The chemical problem at this site was to cover a patch of hydrophobic strand residues, plus a tryptophan on a nearby helix, while accommodating the charges and backbone polar groups of the surrounding loops. The target was a peptidase S24/S26A/S26B/S26C domain-containing protein from Sphingomonas, and the binder was a 70-residue helical minibinder. All structures were modelled, so read every binding effect as a prediction rather than a measurement.

Target sequence: MDDRQIIKAAWDAGRVTREQLAEALGVSVPSIGRLLREERQLKARERDAAFALIGVTKDIPEARRIPIIGLIAAGSWADAVQEPLGHTWTIKGGKNAFALRIDGDSMDRIALPGTSVVIDPDDRALLDGKQYAVMNELGEATFKTFRTDPARFEPASNNPRHKTITIGEDGFSIIGRAVEAVTDL

Starting binder: MDEDLREELQEIARQMEEFLEEMRASGESPAEKRKDINKFSESLRKKSTSSESRAFVFFNAAFLEPLLQR

Predicted starting complex, target first:
């Protein structure tokens, strides 16, 4: 991949602005425009400055800033709007990734209070042994492990009160695949 | 919260409530309702102006199907 294409990918992802690049490289904003369109060459000192600005080696996955959604008992959409939201960084979960903050014990084997679980909402394929965020009939979001034979979502909790969701018997919706857990200490 | 984001989330919430009422009145099968929920959710995501509003749609759309099964 051409170094100009790497810089363009950071710009397309919103990790850097044309103005930031112009300042770092010591050139005009229109000069950055020509660079991003591959209409001019990238000098070695310009590449070094751009890569330092965006923190890139060719092998580093691109980190994204994703929103954190608070898990509350969903009784009203107004409650969801009032929940304070934060952000976290991840290299996982795809372009639509978001994080869920869990505040109950339904996930206490995997998630401590203050844990953010990164969800890929576009990954809905159910594979044995993978973890998913699911919504039950009461509007409670939980973290489960999918198992086959029979198709079911098993609890991710050491508390025996949390029950298996049996597919075909219980109501549920899949929020997405859980791909990362980040715990603040 | 950004005032523009708050207004966007409130409008999304209003549209979800209207959609829920329409689906409860529709007489559609569960399979047809699932298809309509997916189309509605995709439409909201396409109109979304931020990653926060898209996440709001993804999360809250998962609640629509359980609410309609009652």
């Amino acid at each position: 991949m051409d170094d100009r294409q790497i810089i363009k990918a950071a710009w397309d992802a919103g990790r850097v602005t044309r103005e930031q690049l112009a300042e770092a490289l010591g050139v005009s904003v229109p000069s950055i425009g020509r660079l991003l369109r591959e209409e001019r060459q990238l000098k070695a000192r310009e590449r070094d400055a751009a890569f330092a600005l965006i923190g890139v080696t060719k092998d580093i996955p691109e980190a994204r800033r994703i929103p954190i959604i608070g898990l509350i008992a969903a009784g009203s959409w107004a409650d969801a709007v009032q929940e304070p939201l934060g952000h976290t960084w991840t290299i996982k979960g795809g372009k639509n990734a978001f994080a869920l903050r869990i505040d109950g014990d339904s996930m206490d084997r995997i998630a401590l209070p203050g844990t953010s679980v990164v969800i890929d909402p576009d990954d809905r394929a159910l594979l044995d042994g993978k973890q998913y965020a699911v919504m039950n009939e009461l509007g409670e979001a939980t973290f489960k492990t999918f198992r086959t034979d029979p198709a079911r979502f098993e609890p991710a909790s050491n508390n025996p009160r949390h029950k298996t969701i049996t597919i075909g018997e219980d109501g549920f919706s899949i929020i997405g695949r859980a791909v990362e857990a980040v715990t603040d200490l | 919260m950004d005032e523009d984001l708050r207004e966007e989330l409130q409008e999304i919430a209003r549209q979800m409530e209207e959609f829920l009422e329409e689906m409860r009145a529709s007489g559609e099968s569960p399979a047809e309702k699932r298809k309509d929920i997916n189309k509605f959710s995709e439409s909201l995501r396409k109109k979304s102006t931020s990653s926060e509003s898209r996440a709001f749609v993804f999360f809250n759309a998962a609640f629509l199907e359980p609410l309609l099964q009652r």

Binder helix 3 supplied most of the starting interface, with F59 nestled among the target's I69, L71, L100, M135, A141 and I175. Helix 1 leaned on target W77 and V81. Each round made substitutions in the incumbent, meaning the best design up to then.

## Round 1: A55Q+L67I

What A55Q+L67I did to predicted binding was weaken it sharply. In helix 3, A55 had rested on target I69 and F98, while L67 only grazed target W77. The variant could not be placed reliably and was dropped. Glutamine may have been too large and polar for the alanine's spot.

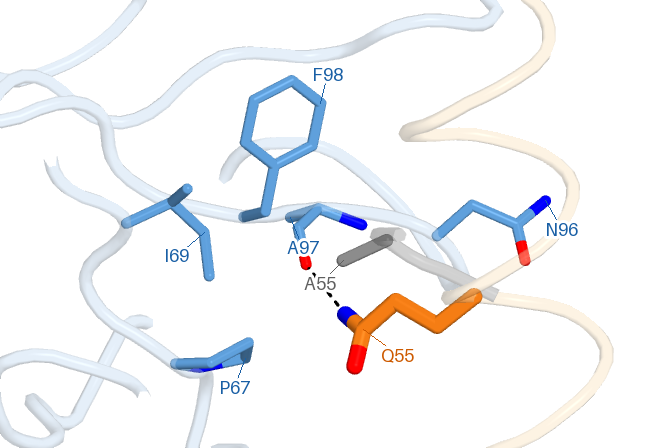
A55Q near target I69 and F98, with the old side chain gray, the new one orange and target residues blue. In every panel, a dashed line is a polar contact in that particular model; the description keeps to bonds found in a majority of the models.

## Round 2: F58E+F63V

With F58E+F63V in place, modelled binding was weaker than for the incumbent. Both helix 3 rings had covered target surface: F58 on N96, F98 and P121, and F63 on A74, W77, M135 and G139. No trustworthy pose emerged, so lost packing was only a plausible cause.

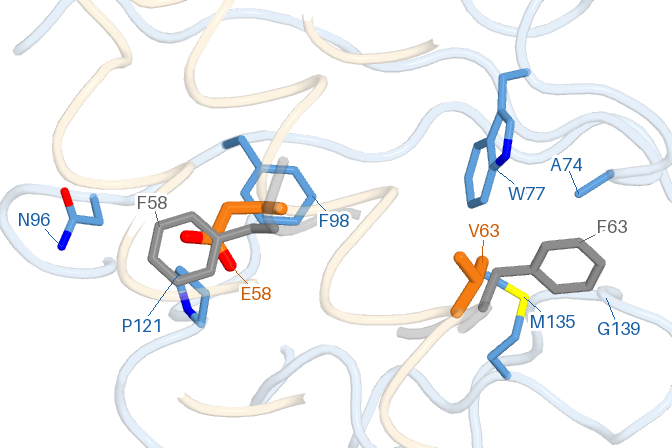
F58E+F63V overlaid on the earlier pose, near target W77, F98, P121 and M135.

## Round 3: M1S+F58Y

In the M1S+F58Y variant, the predicted hold on the target was weaker than the incumbent's. The binder's N-terminal M1 had merely brushed target V81, and tyrosine added just a hydroxyl to ring 58. Without a dependable pose, the loss went unexplained.

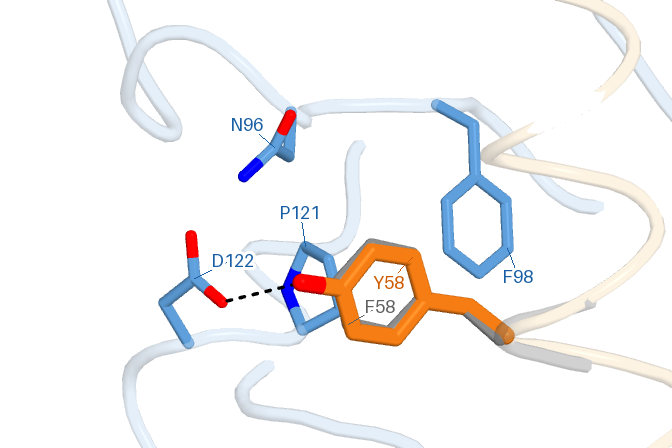
F58Y beside target N96, F98 and P121.

## Round 4: L9F+R54D

Against the incumbent, L9F+R54D likely lost heavily on computed binding. L9 in helix 1 had touched target V81, and R54 in helix 3 had skimmed target N96. Either the added bulk or the charge reversal could have hurt, but the variant's placement was too uncertain to tell.

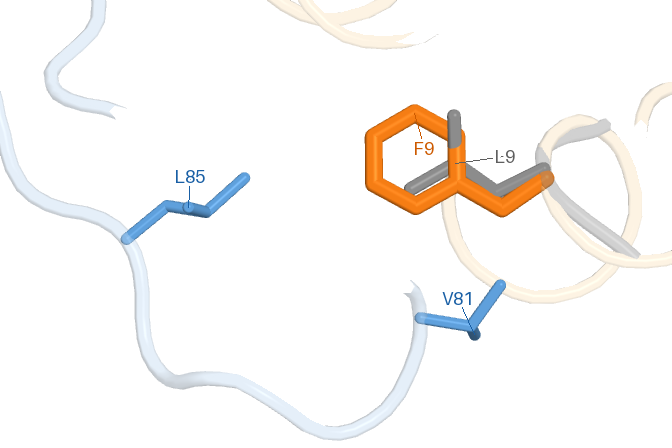
L9F overlaid on the earlier pose, near target V81 and L85.

## Round 5: L9M+F63R

What L9M+F63R did to predicted binding was strengthen it greatly. M9 kept the contact with target V81. R63 still lay against target W77 and M135, and hydrogen-bonded to the backbone of target A74. Arginine plausibly suited this boundary because its stem can pack while its tip reaches a loop carbonyl, though neither substitution was isolated here. Both were carried forward.

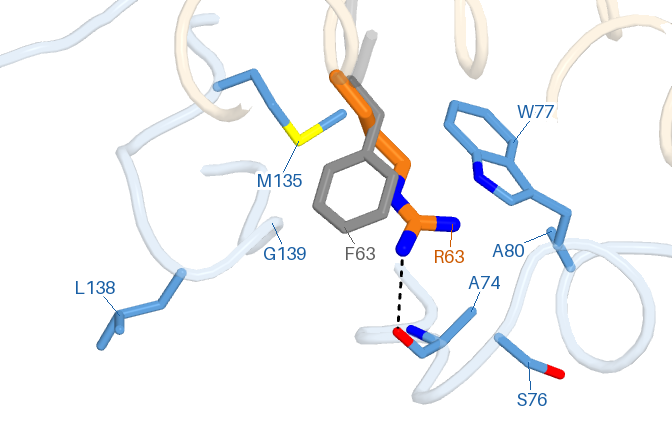
F63R among target A74, W77 and M135.

## Round 6: N60K+A62W

With N60K+A62W in helix 3, expected binding was much weaker than for the incumbent. N60 had lightly touched target W77 and A80, whereas K60 found no lasting partner. W62 kept a backbone hydrogen bond to target S173 but left M135 for F98, P121 and I175. The binder shifted, perhaps to fit the indole, and its M1 lost contacts it had by then made with target Q82 and E83.

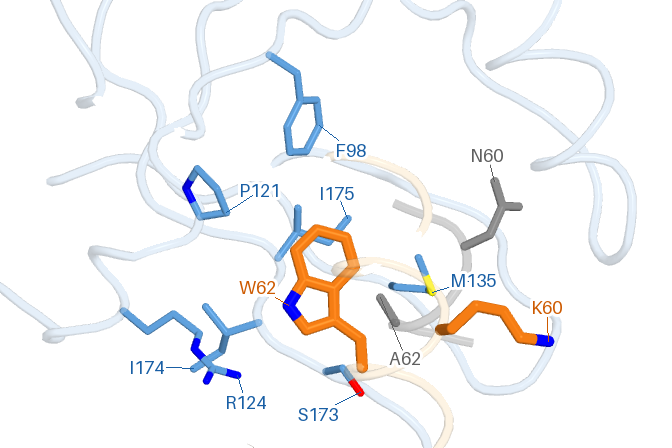
N60K+A62W with target F98, P121, M135 and I175.

## Round 7: E52H+P66V

The E52H+P66V variant was predicted to hold the target more strongly than the incumbent did. Early in helix 3, H52 gave up target P67 and a hydrogen bond to H87, kept P84 and gained I69. Near the other end, V66 retained target E137 and F172. Elsewhere, binder R6 formed a salt bridge with target E83, while binder R63 lost its hydrogen bond. No single cause stood out, and both substitutions were kept.

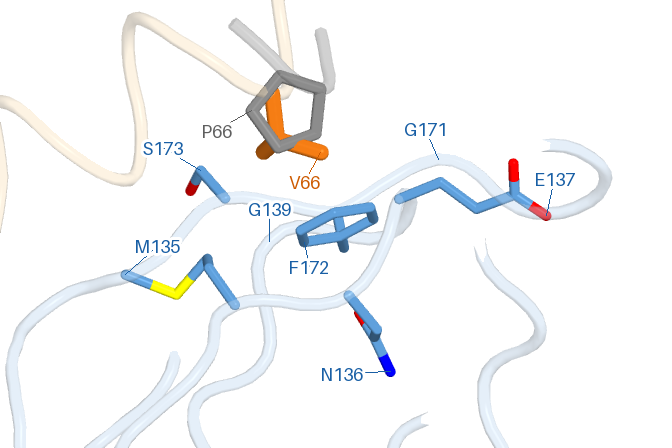
P66V near target E137, F172 and S173.

## Round 8: E17D+H52L

Against the incumbent, E17D+H52L likely tied on modelled binding. The shorter D17 in helix 1 still reached target W77, and L52 exchanged target I69 for P67 while keeping P84. This looked like an even trade, and the incumbent stayed.

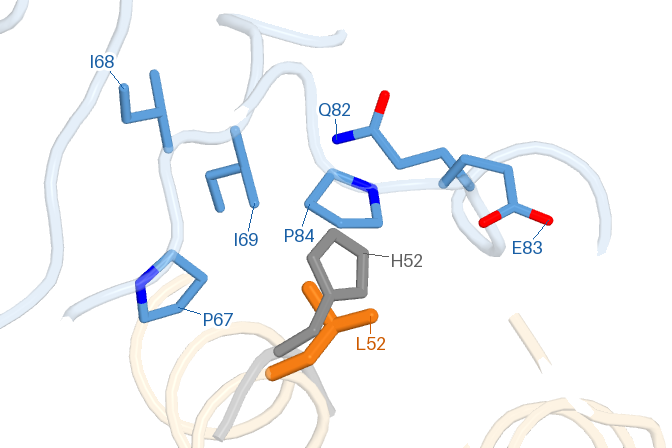
H52L beside target P67, I69 and P84.

## Round 9: N60K+A62K

The computed effect of N60K+A62K was to weaken binding severely. K60 swapped packing on target W77 for a salt bridge with D79. K62, however, lost the backbone hydrogen bond to target S173 and brought its positive charge near R124, and the pose moved. Together with round 6, this suggested that position 62 needed to stay small, although both variants also carried N60K.

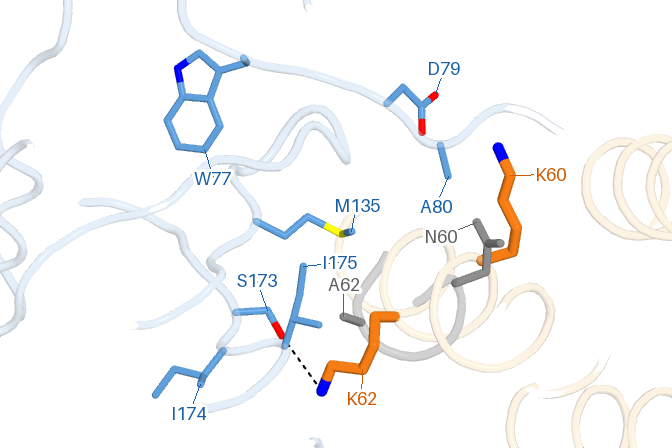
N60K+A62K with target W77, D79, M135 and S173.

## Round 10: A13Y+L20F

With A13Y+L20F in helix 1, predicted binding fell below the incumbent's. Both original residues had touched target W77. Y13 added packing and hydrogen bonds to the backbone of target W77 and A78, but F20 made no steady contact, and binder F56 slipped off target A80 and V81. The local gains may have cost more in neighbouring packing.

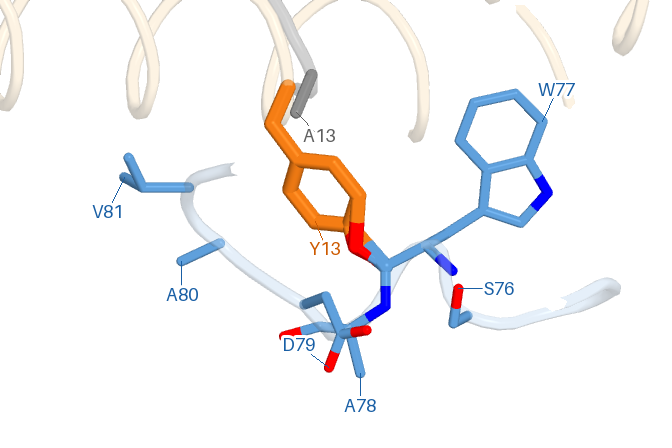
A13Y against target W77, A78 and A80.

## Round 11: A55D+E65Q

In the A55D+E65Q variant, the modelled association was far weaker than in the incumbent, and no reliable pose was found. Aspartate put a charge where alanine had met target I69 and F98, echoing the polar substitution of round 1. E65Q, also in helix 3, removed the charge behind a salt bridge to target R124, so either could have been responsible.

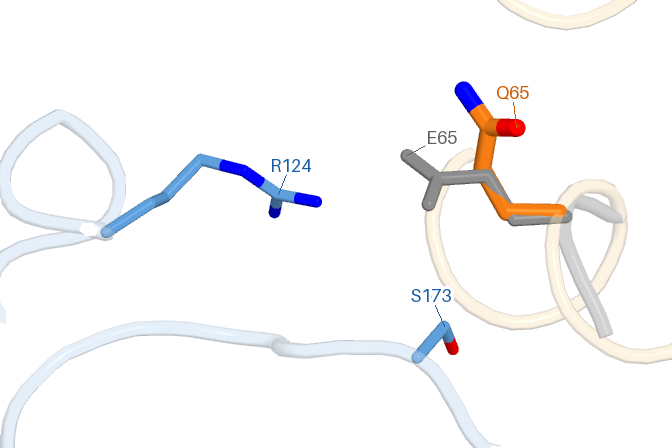
E65Q overlaid on the earlier pose, near target R124 and S173.

## Round 12: M9L+S51F

Against the incumbent, M9L+S51F likely drew level on predicted binding and was not adopted. L9 met target V81 as methionine had, and F51 in helix 3 reached only target P67, just like serine. That leucine could return without evident cost hinted that F63R had mattered more in round 5.

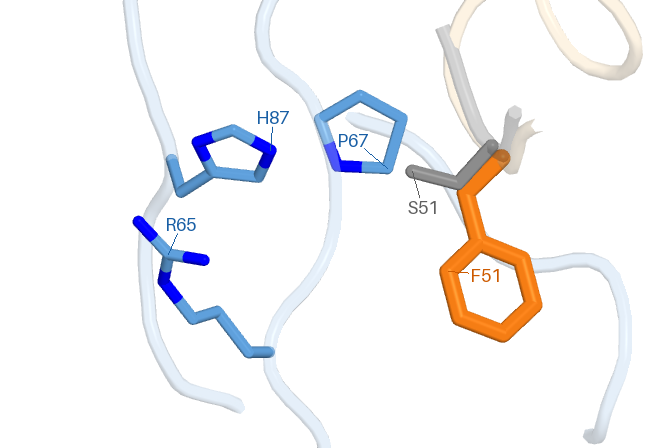
S51F near target R65, P67 and H87.

## Round 13: F56Y+L64F

What F56Y+L64F did to expected binding was weaken it substantially. In helix 3, Y56 kept target V81 but moved from A80 to W77 and A78, while F64 lost leucine's contact with target W77. The binder repositioned, and its M1 let go of target E83 and P84. This region may have had little room for larger side chains.

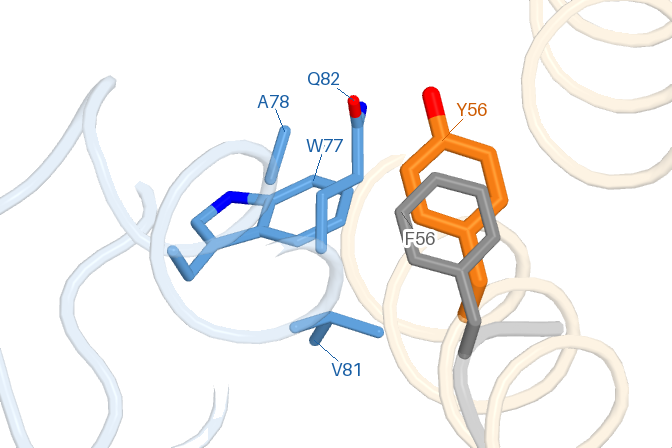
F56Y near target W77, A78 and V81, with the old binder overlaid on the new pose.

## Round 14: H52Y+V66H

With H52Y+V66H in place, computed binding was far weaker than for the incumbent. Y52 added target P67 and a hydrogen bond to the Q82 backbone. H66 left target F172 and hydrogen-bonded to the backbone of N136, E137 and G139. These contacts did not explain the loss, though new hydrogen bonds do not always repay the cost of stripping water from polar groups.

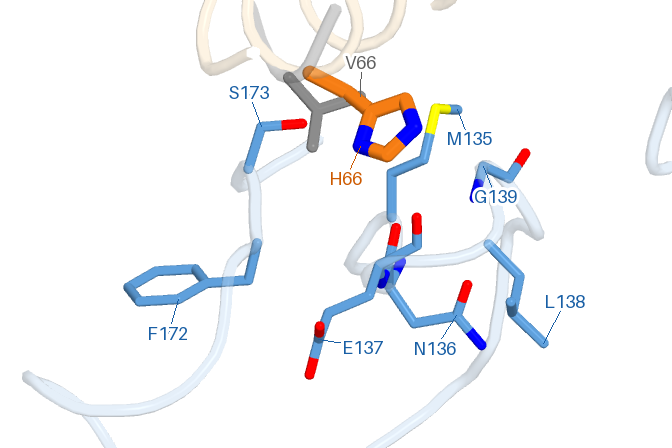
V66H among target N136, E137, G139 and F172.

## Round 15: S51D+L67E

In the S51D+L67E variant, the predicted grip on the target was stronger than in the incumbent. D51 stayed on target P67 and added a hydrogen bond to H87, the partner given up in round 7. E67, like leucine, hardly reached target W77. Binder R63 and E65 gained hydrogen bonds to the target's S76 backbone and S173 respectively, while binder A62 lost its own to S173. The aspartate seemed the likelier contributor, and both were carried forward.

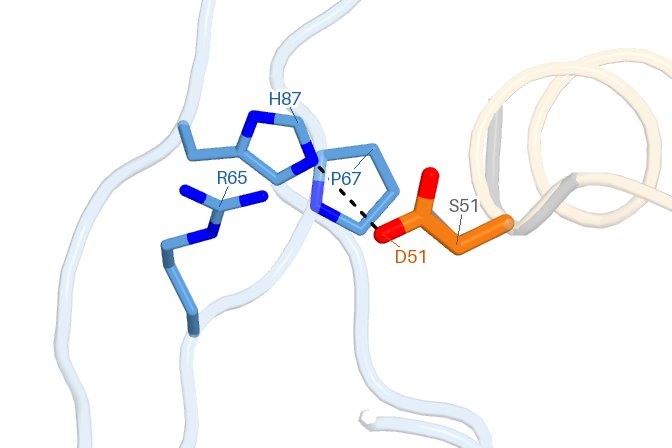
S51D beside target R65, P67 and H87.

## Round 16: F58Y+A61S

Against the incumbent, F58Y+A61S likely tied on modelled binding and was set aside. Y58 preserved the ring's packing and added a hydrogen bond to target N96, while position 61 in helix 3 stayed out of steady contact. Tyrosine thus appeared tolerable here, so round 3 may have reflected M1S or the earlier sequence background.

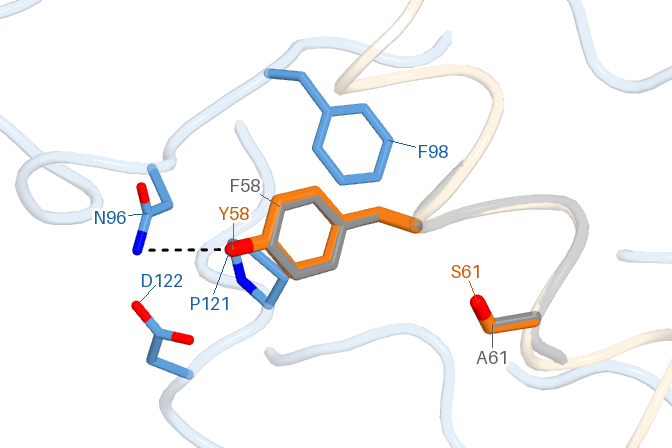
F58Y+A61S with target N96, F98 and P121.

## What the predictions favored

The best design came from round 15 and carried L9M+S51D+E52H+F63R+P66V+L67E. It was predicted to bind far better than the start, with a confidently modelled interface.

Final binder: MDEDLREEMQEIARQMEEFLEEMRASGESPAEKRKDINKFSESLRKKSTSDHSRAFVFFNAARLEVELQR

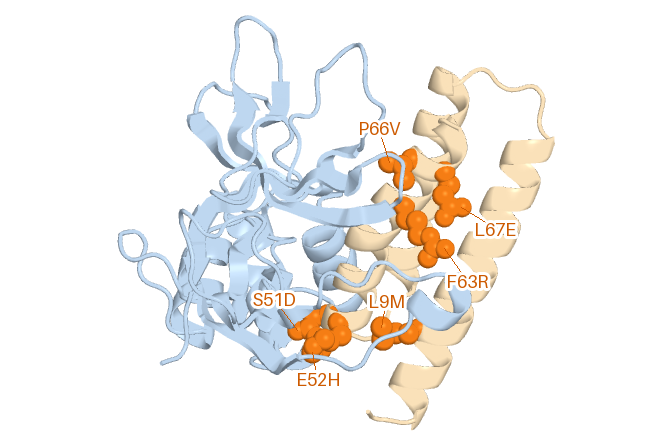
The final complex, with the target pale blue, the binder pale orange and side chains that differ from the start as orange spheres.

The predictions favored a hydrophobic core on binder helix 3: F59 in the central patch, an aromatic ring at 58 over target F98 and P121, and F56 on target A80 and V81. Binder M16, L20 and L64 helped surround target W77, and either methionine or leucine served at position 9. Around that core, the favored designs paired binder D51 with target H87, binder R63 with the target's loop backbone and W77, and binder R6 with target E83.

The changes to avoid, with the caveat that all were tested in pairs, were larger polar residues at 55, bulky or positive ones at 62 alongside K60, enlargement of 13 with 20 or 56 with 64, and Y52 with H66. Overall, the models preferred alanine at 55 and 62, a compact nonpolar residue at 66, and polar contacts at the edge that left the core packing intact.